The site on this target, a class II aldolase/adducin N-terminal domain-containing protein from Pseudomonadota, posed a problem of fit and polarity. Its central helical face was rich in alanine and glycine, which offer little side chain to grip, and around it lay acids, glutamines and a few leucines. A binder had to cover the small nonpolar residues without leaving their polar neighbours buried and unpaired.

Target sequence: MTRDELGAGIVAVAQAIDLAGFCPSKSGNVSARTEAGFLITPSGLPYAQTLPEDLIELSLDGMVLSGARKPSSEWPFHAAIYRARPEAQAIVHTHSPRATALSCTRRGIPAFHYMIALCGGADIRCADYATFGTPELAENAVRALEGRKAVLLANHGVIALGASLAGAHQIVAEVENLAGQYLDILAAGLEPVILDAAEMARVSAKFAGYGKVG

The starting design, a 92-residue minibinder: MSRKVESLDAEEIIKKVEEKAEKALEGGLSKLYRYVFIVALELAGGDVELIEQMIPVLKKLQKKLEEKGKEDKAYIVALMIQYLEHILKKNR

Here is the predicted structure of the unmutated complex.
């Protein structure tokens, strides 16, 4: 995708996650990798009012390359993820209700459903707590994302990454759906049956054979 | 900015919306997004007709992009459609 298309995609995804109720209290941020760094949503601007010209391009070291607005205060973990994961082309961060509720228990999500494999492995981990906007949070997120495409952030929310904005968006939405299903099982006092590592590896191979989703 | 289209039938309104969307798209997806954003703002002025006419225009564009194998662009256009459909639902 061109820089123009990435800009349009970022604001479209930001509006979509906002409409889905994933961004309470103006939370969340969306970015995409560029040739020179990454393009990210601004701080404090409602997504209903955000246009492509409101986006900020940063280098992977955090230098402003273009854009007049203040970038999201959470740009450090976007930068750290892009540095650690060369294949990552887009990042979506949300405070979606069900996934955030689980993050407040500091639990990951086990393989209670085969769709967990969409997130790159046999579980969705919960990264260790750190104050938002800090390098420590970025380090914790990168560590918990190893071999994965999504992570919960303790007492905070969700990060999903993808090979495209569409992929990252699909993954963050599926994390919220899976979190809701998992919470419903726990709330009912039921024990989920967990798929073993062999089955999750088989499912992962089938998803890779389906191609480009994430 | 908020202006009701008077004395035009539905076909003339659709044609005007198509022409503006096509002109904006010649400037790239960001220009198209900006035009969709402007159409969405007209709801605050009570003019839902532009939103209703934009949706079929965008659906036609999405299908054309899919036929050309431009799935990432088609996805972005699909999100624009969902945004407009959401706004219409809130104002029924």
């Amino acid at each position: 995708m061109t820089r123009d298309e990435l800009g349009a995609g970022i604001v479209a995804v930001a509006q979509a996650i906002d409409l889905a109720g994933f961004c309470p209290s103006k939370s969340g941020n969306v970015s995409a990798r560029t040739e020179a760094g990454f393009l990210i949503t601004p701080s404090g601007l409602p997504y209903a009012q955000t246009l492509p010209e409101d986006l900020i391009e940063l280098s992977l070291d955090g230098m402003v390359l273009s854009g007049a607005r203040k970038p999201s205060s959470e740009w450090p973990f976007h930068a750290a993820i892009y540095r650690a994961r060369p294949e990552a082309q887009a990042i979506v961060h949300t405070h979606s209700p069900r996934a955030t509720a689980l993050s407040c228990t500091r639990r990951g999500i086990p393989a209670f459903h085969y769709m967990i494999a969409l997130c790159g492995g046999a579980d969705i981990r919960c990264a260790d707590y750190a104050t938002f906007g800090t390098p420590e949070l970025a380090e914790n997120a990168v560590r918990a994302l190893e071999g994965r495409k999504a992570v919960l952030l303790a007492n905070h929310g969700v990060i999903a990454l993808g090979a495209s904005l569409a992929g990252a968006h699909q993954i963050v939405a599926e994390v919220e759906n899976l979190a809701g299903q998992y919470l419903d099982i726990l709330a009912a006092g039921l024990e989920p049956v967990i798929l073993d590592a062999a089955e999750m590896a088989r499912v992962s191979a089938k998803f890779a054979g389906y191609g480009k989703v994430g | 900015m908020s202006r009701k289209v008077e004395s035009l039938d539905a076909e003339e309104i659709i044609k005007k919306v198509e022409e503006k969307a096509e002109k904006a798209l010649e400037g790239g997806l960001s220009k198209l997004y900006r035009y969709v954003f402007i159409v969405a703002l007209e709801l605050a002025g009570g003019d839902v007709e532009l939103i209703e006419q934009m949706i079929p225009v965008l659906k036609k564009l999405q299908k054309k992009l899919e036929e050309k194998g431009k799935e990432d662009k088609a996805y972005i256009v699909a999100l624009m459609i969902q945004y407009l459909e959401h706004i219409l639902k809130k104002n029924r």

All structures and outcomes described here were computed, by predicting each complex and evaluating its interface, and none was measured. The binder met the target with its second and fourth helices. Each mutant was built on and compared with the reference, meaning the best design up to that point.

The first substitution was Y75R, in binder helix 4, where the tyrosine lay against target A166 and H169 and hydrogen-bonded to the histidine. Predicted affinity fell sharply, and the binder could no longer be placed with confidence. A flexible, charged chain was probably a poor replacement for a ring that supplied both a flat surface and a well-positioned hydroxyl.

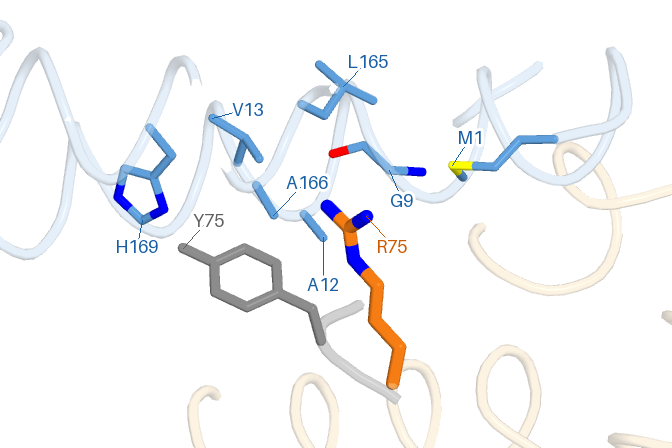
Y75R laid onto the reference pose, with the old side chain in gray, the new one in orange and target residues, including A166 and H169, in blue. Here and below, any dashes link polar atoms that lie close in one sampled model; the text follows the consensus of the predictions, so the two can differ.

One turn along the helix, L79R replaced a leucine that covered target A12, V13 and A16. This brought a large fall in predicted affinity and left no reliable pose. That small nonpolar patch presumably offered nothing to compensate a buried charge.

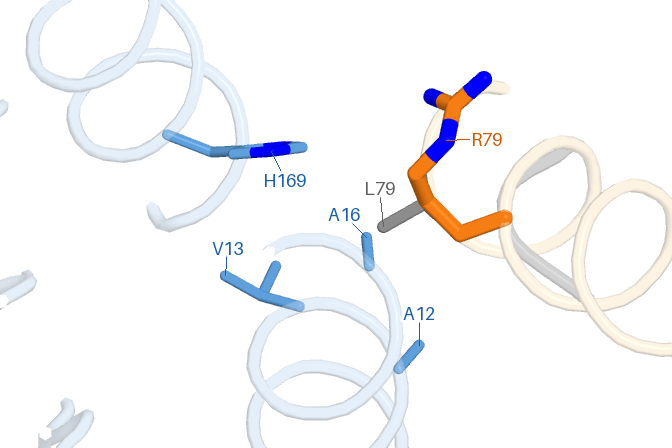
L79R with target A12, V13, A16 and H169.

F37L and D72L were made together. Binder F37, in helix 2, rested on target Q49 and L51, while D72, in helix 4, touched target M1. Predicted affinity dropped steeply. With no trustworthy model of the complex, the loss could not be assigned to either substitution.

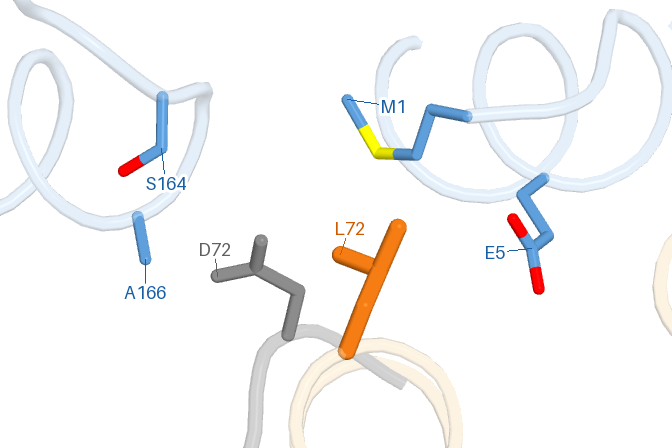
D72L with target M1, E5, S164 and A166.

In I76Y, an aromatic ring replaced the helix 4 isoleucine that sat against target M1, A8 and G9. Predicted affinity fell. The tyrosine kept target M1 and G9 and reached L165 but gave up A8; elsewhere, binder Y75 gained target Q170 and binder Y33 lost target L51. The compact isoleucine seemed better suited to the close approach that alanine and glycine allow.

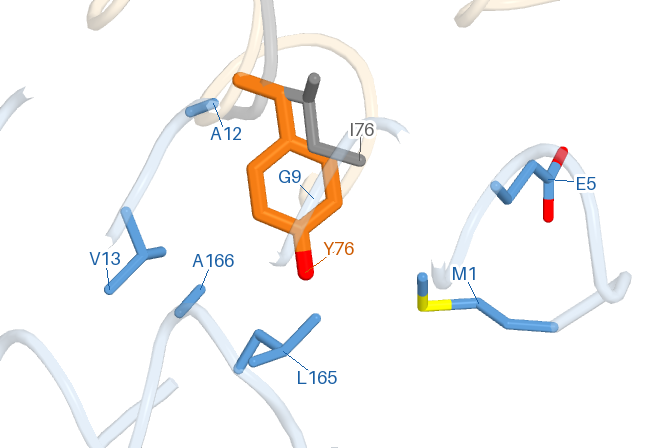
I76Y among target residues including M1, G9 and L165.

G28M added a side chain in the loop before binder helix 2, where the glycine only grazed target D4. Predicted affinity rose, and this mutant became the reference. The methionine itself did no more than brush D4. Binder S30 and Y33 gained packing on target D4 and A8 respectively, though each lost another contact, and binder D72 exchanged target M1 for a hydrogen bond to S164. Any benefit therefore looked indirect.

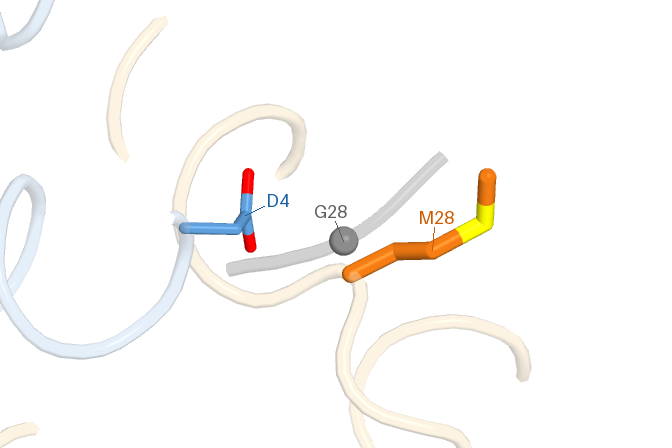
G28M beside target D4.

Next came Y83R in helix 4, at a tyrosine that in this reference made only glancing contact with target L19 and A48. The substitution raised predicted affinity and was carried forward with M28. The arginine lay along target Q15 and L19 and hydrogen-bonded to Q15, while binder S30 recovered a hydrogen bond to the backbone of target D4. An aliphatic stem with a polar tip plausibly suited a spot where leucine adjoined glutamine.

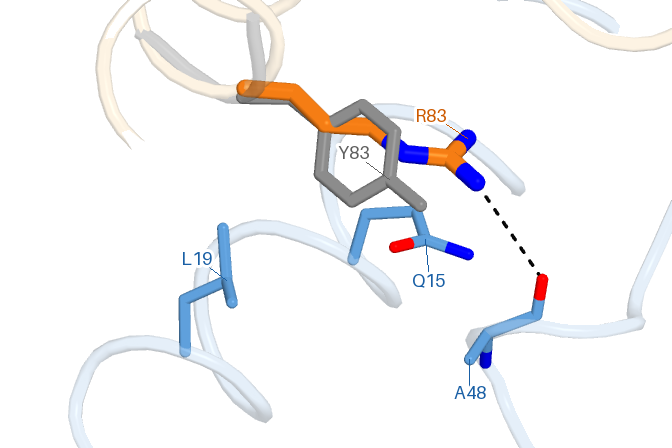
Y83R with target Q15, L19 and A48.

M28R was then paired with Y75L. The loop methionine had no persistent partner, whereas binder Y75 contacted target A166, H169 and Q170 and retained its hydrogen bond to H169. Predicted affinity fell a long way, and no dependable pose emerged. Loss of the tyrosine's contacts was the likelier cause, although this pair could not establish that.

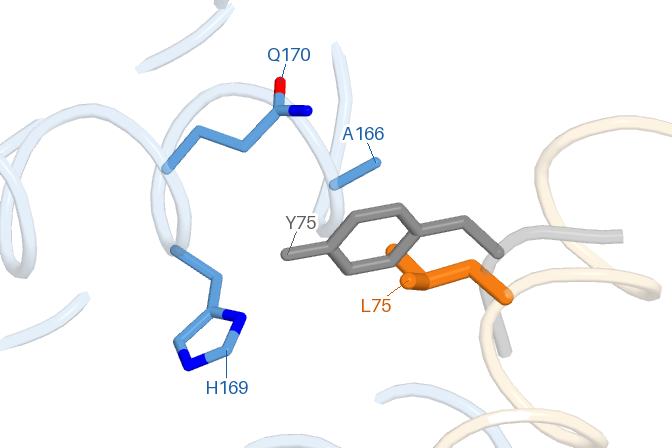
Y75L laid onto the reference pose, with target A166, H169 and Q170.

Another double mutant, L79H with R83T, changed both the leucine over target A12, V13 and A16 and the arginine at target Q15 and L19. The result was a severe fall in predicted affinity, with the binder's position left uncertain. Histidine may have been too polar for the patch and threonine too short to reach the glutamine, but their effects were not separable.

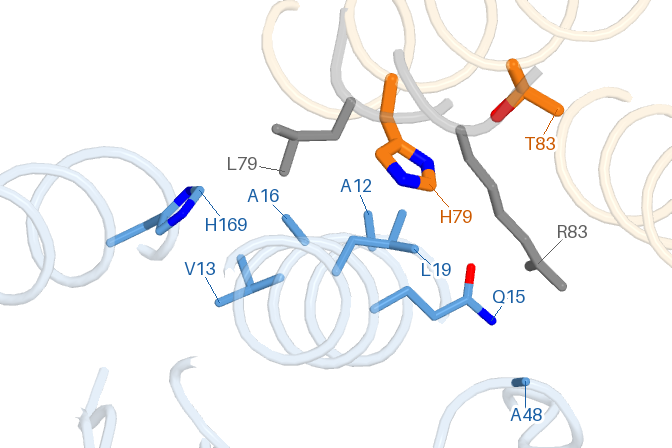
L79H and R83T with target residues including A12, V13, Q15, A16 and L19.

M28G restored the loop glycine, removing a methionine that had no lasting hold on the target. Predicted affinity was essentially unchanged, so the reference kept M28. The glycine merely skimmed target D4 and E5. With binder R83 present, methionine appeared dispensable, and the contacts did not explain its earlier advantage.

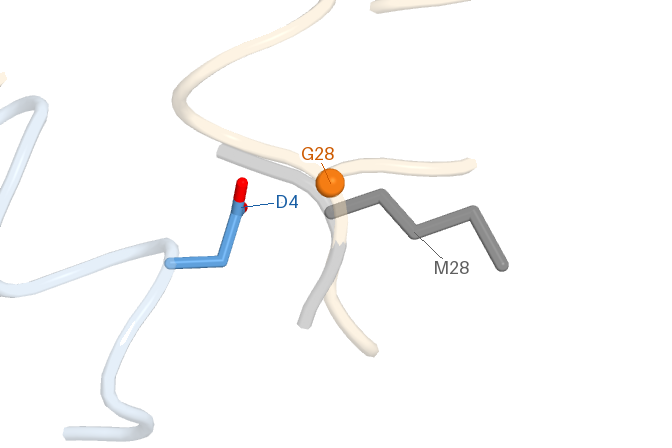
M28G beside target D4.

L79F offered target A12, V13 and A16 a larger hydrophobic group than the leucine that covered them. Predicted affinity fell heavily, and the complex could not be modelled with confidence. Hydrophobicity alone was apparently insufficient. Taken with arginine and histidine, phenylalanine suggested that this position needed the size and shape of leucine as well.

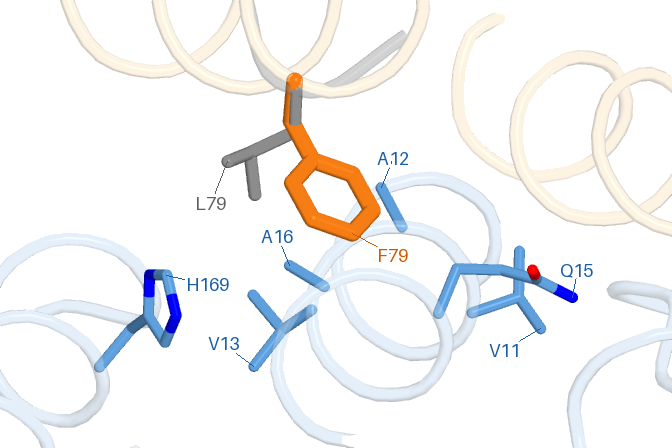
L79F laid onto the reference pose, with target residues including A12, V13 and A16.

In helix 2, R34K exchanged one positive residue for another at the salt bridge to target E53. There was a fall in predicted affinity. Lysine found no stable partner and the binder shifted, bringing its F37 onto target A8, V11 and A12 while its L29, S30 and Y33 each lost a contact. The bridge probably relied on the reach and broad hydrogen-bonding head of arginine as well as its charge.

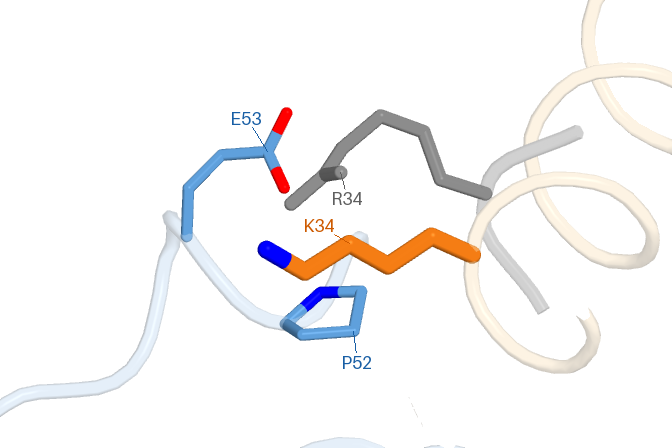
R34K with target P52 and E53.

L29H altered the beginning of helix 2, where the leucine leaned on target E5 and A8. Predicted affinity plunged. The histidine made no sustained contact, and in the shifted pose binder Y33 left target V11 and A12, binder S30 lost its bond to the backbone of target D4, and binder D72 met target A166. The leucine's nonpolar packing likely helped seat this end of the helix.

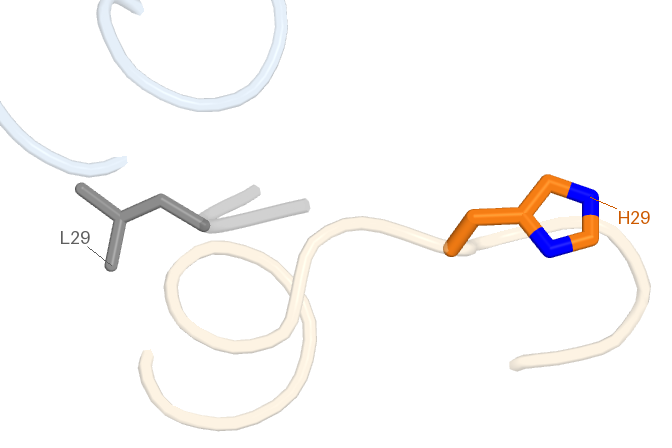
L29H, with the reference binder laid onto the new pose and no target residue near enough to be drawn.

L29I and Y33F came together in helix 2, at the leucine on target E5 and A8 and the tyrosine on target V11, A12 and P52. The pair lowered predicted affinity. Phenylalanine kept the ring's partners, but isoleucine held only target E5. Hydrogen bonds from binder S30 and D72 also disappeared, as did the contact of binder Y75 with target Q170. The altered branching, the missing hydroxyl or both could have been responsible.

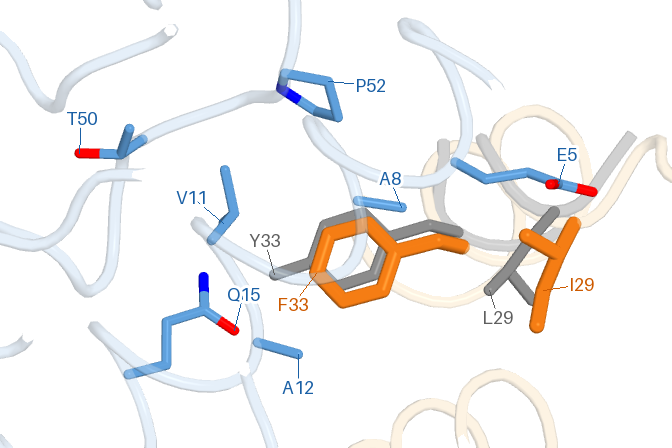
L29I and Y33F with target residues including E5, A8, V11, A12 and P52.

G27N replaced a binder loop glycine that lightly touched target T2 and E5. Predicted affinity went down. The asparagine formed no regular contact and the pose moved, with binder F37 arriving on target A8 and A12 as binder L29 left target A8 and binder Y33 left target V11. Glycine may have allowed a loop conformation that positioned helix 2.

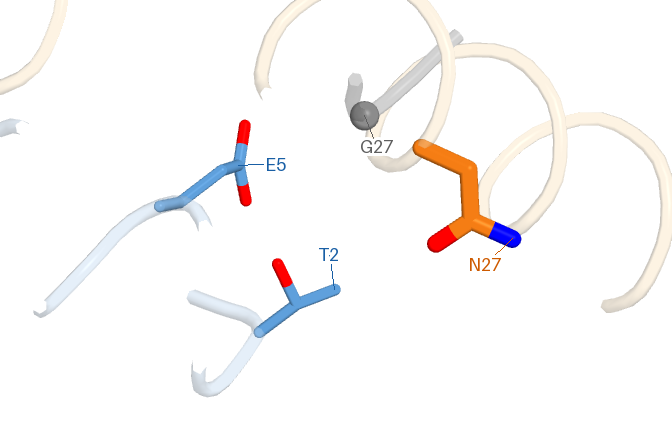
G27N with target T2 and E5.

F37T put a small polar residue in helix 2, in place of a phenylalanine that had no consistent target contact in this reference. Predicted affinity rose, and T37 joined the reference. Threonine settled against target L51, and binder R3 now reached the target, touching L51, hydrogen-bonding to the Q49 backbone and forming a salt bridge with D54. Binder S30 and D72 each lost a hydrogen bond, and binder Y75 its packing on target H169. Removing the ring may have let this edge approach more closely, although leucine here had earlier fared badly in combination with D72L.

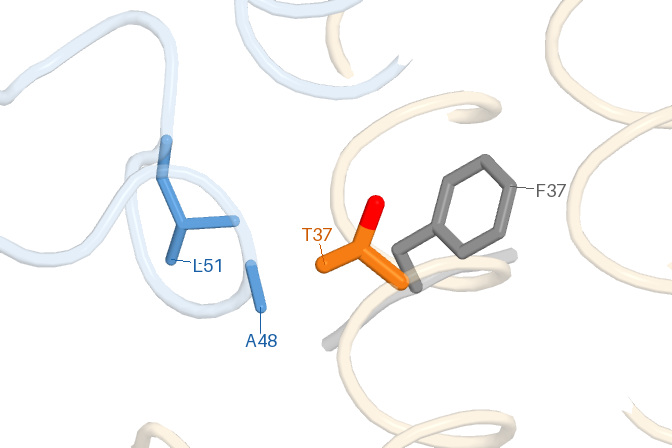
F37T with target A48 and L51.

D72N neutralised the helix 4 aspartate that touched target M1. Predicted affinity stayed about level, and the aspartate was retained. Asparagine made the same contact, with small gains and losses elsewhere, so the negative charge seemed to matter little.

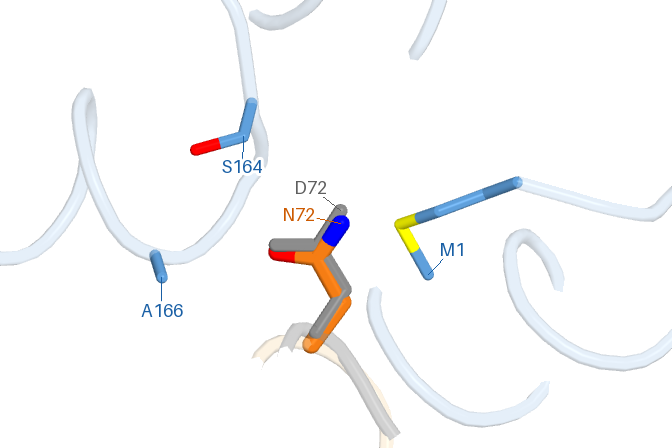
D72N with target M1, S164 and A166.

K73Q and L88V were introduced together in helix 4. The lysine lay against target E5 and formed a salt bridge with it, while the leucine had no settled contact with the target. Predicted affinity rose, and both substitutions were kept. Glutamine hydrogen-bonded to target E5 and packed against both E5 and M1, whereas valine remained unengaged. Binder S30 regained its bond to the backbone of target D4, and binder R3 lost its bond to target Q49. The contacts pointed toward Q73, but an effect of V88 through the binder's fold could not be excluded.

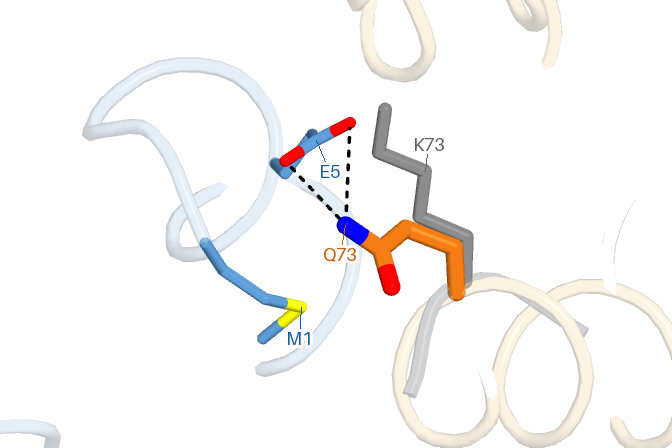
K73Q with target M1 and E5.

Y75L was then made alone, removing the ring that lay on target A166 and Q170 and the hydroxyl bonded to H169. The fall in predicted affinity was large. Leucine kept only target A166, and although binder Y33 and R83 gained hydrogen bonds to target Q15, binder R3 lost target L51 and D54. This supported the inference that the tyrosine anchored the interface, and that its loss could account for the earlier result with M28R.

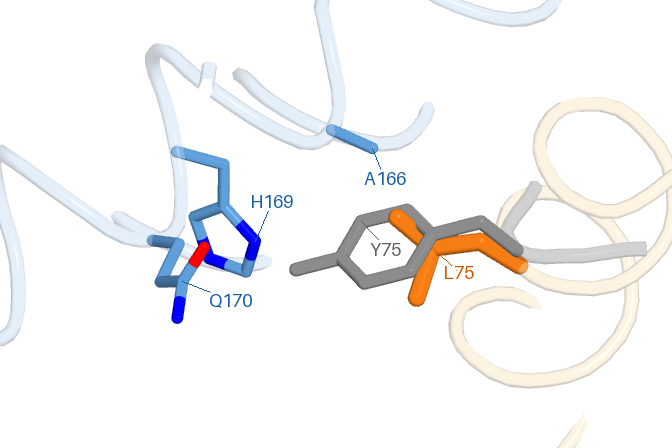
Y75L with target A166, H169 and Q170.

The best design overall carried G28M, F37T, K73Q, Y83R and L88V. Its predicted affinity was far above that of the start, and its interface was modelled with confidence.

Final sequence: MSRKVESLDAEEIIKKVEEKAEKALEGMLSKLYRYVTIVALELAGGDVELIEQMIPVLKKLQKKLEEKGKEDQAYIVALMIQRLEHIVKKNR

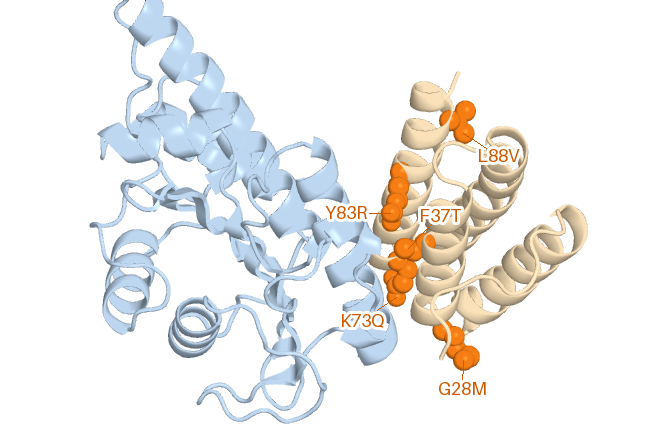
The whole final complex, with the target in pale blue, the binder in pale orange and the side chains that differ from the start as orange spheres.

The predictions favored a binder with a closely fitted nonpolar centre. On helix 4, that meant leucine at 79 over target A12, V13 and A16, a compact isoleucine at 76 against target M1, A8 and G9, and tyrosine at 75 to cover target A166 and Q170 and bond to H169. On helix 2, it meant leucine at 29 against target E5 and A8, and an aromatic ring at 33, tyrosine in the best design, over target V11, A12 and P52. Binder S30, never varied, hydrogen-bonded to target D4.

Around that centre, the predictions favored polar side chains of suitable reach: arginine at 34 for target E53, arginine at 83 beside target Q15 and, in the final model, the A48 backbone, and glutamine at 73 for target E5, though this was tested only with V88. A small threonine at 37 suited target L51 and came with a salt bridge from binder R3 to target D54. Glycine was preferred to asparagine at binder position 27, while M28G and D72N made little difference. The changes to avoid were charge or rings at 79, a bulky ring at 76, histidine at 29 and loss of the tyrosine at 75. Even lysine for arginine at 34 lowered predicted affinity, a sign that preserving charge was not enough without the geometry to use it.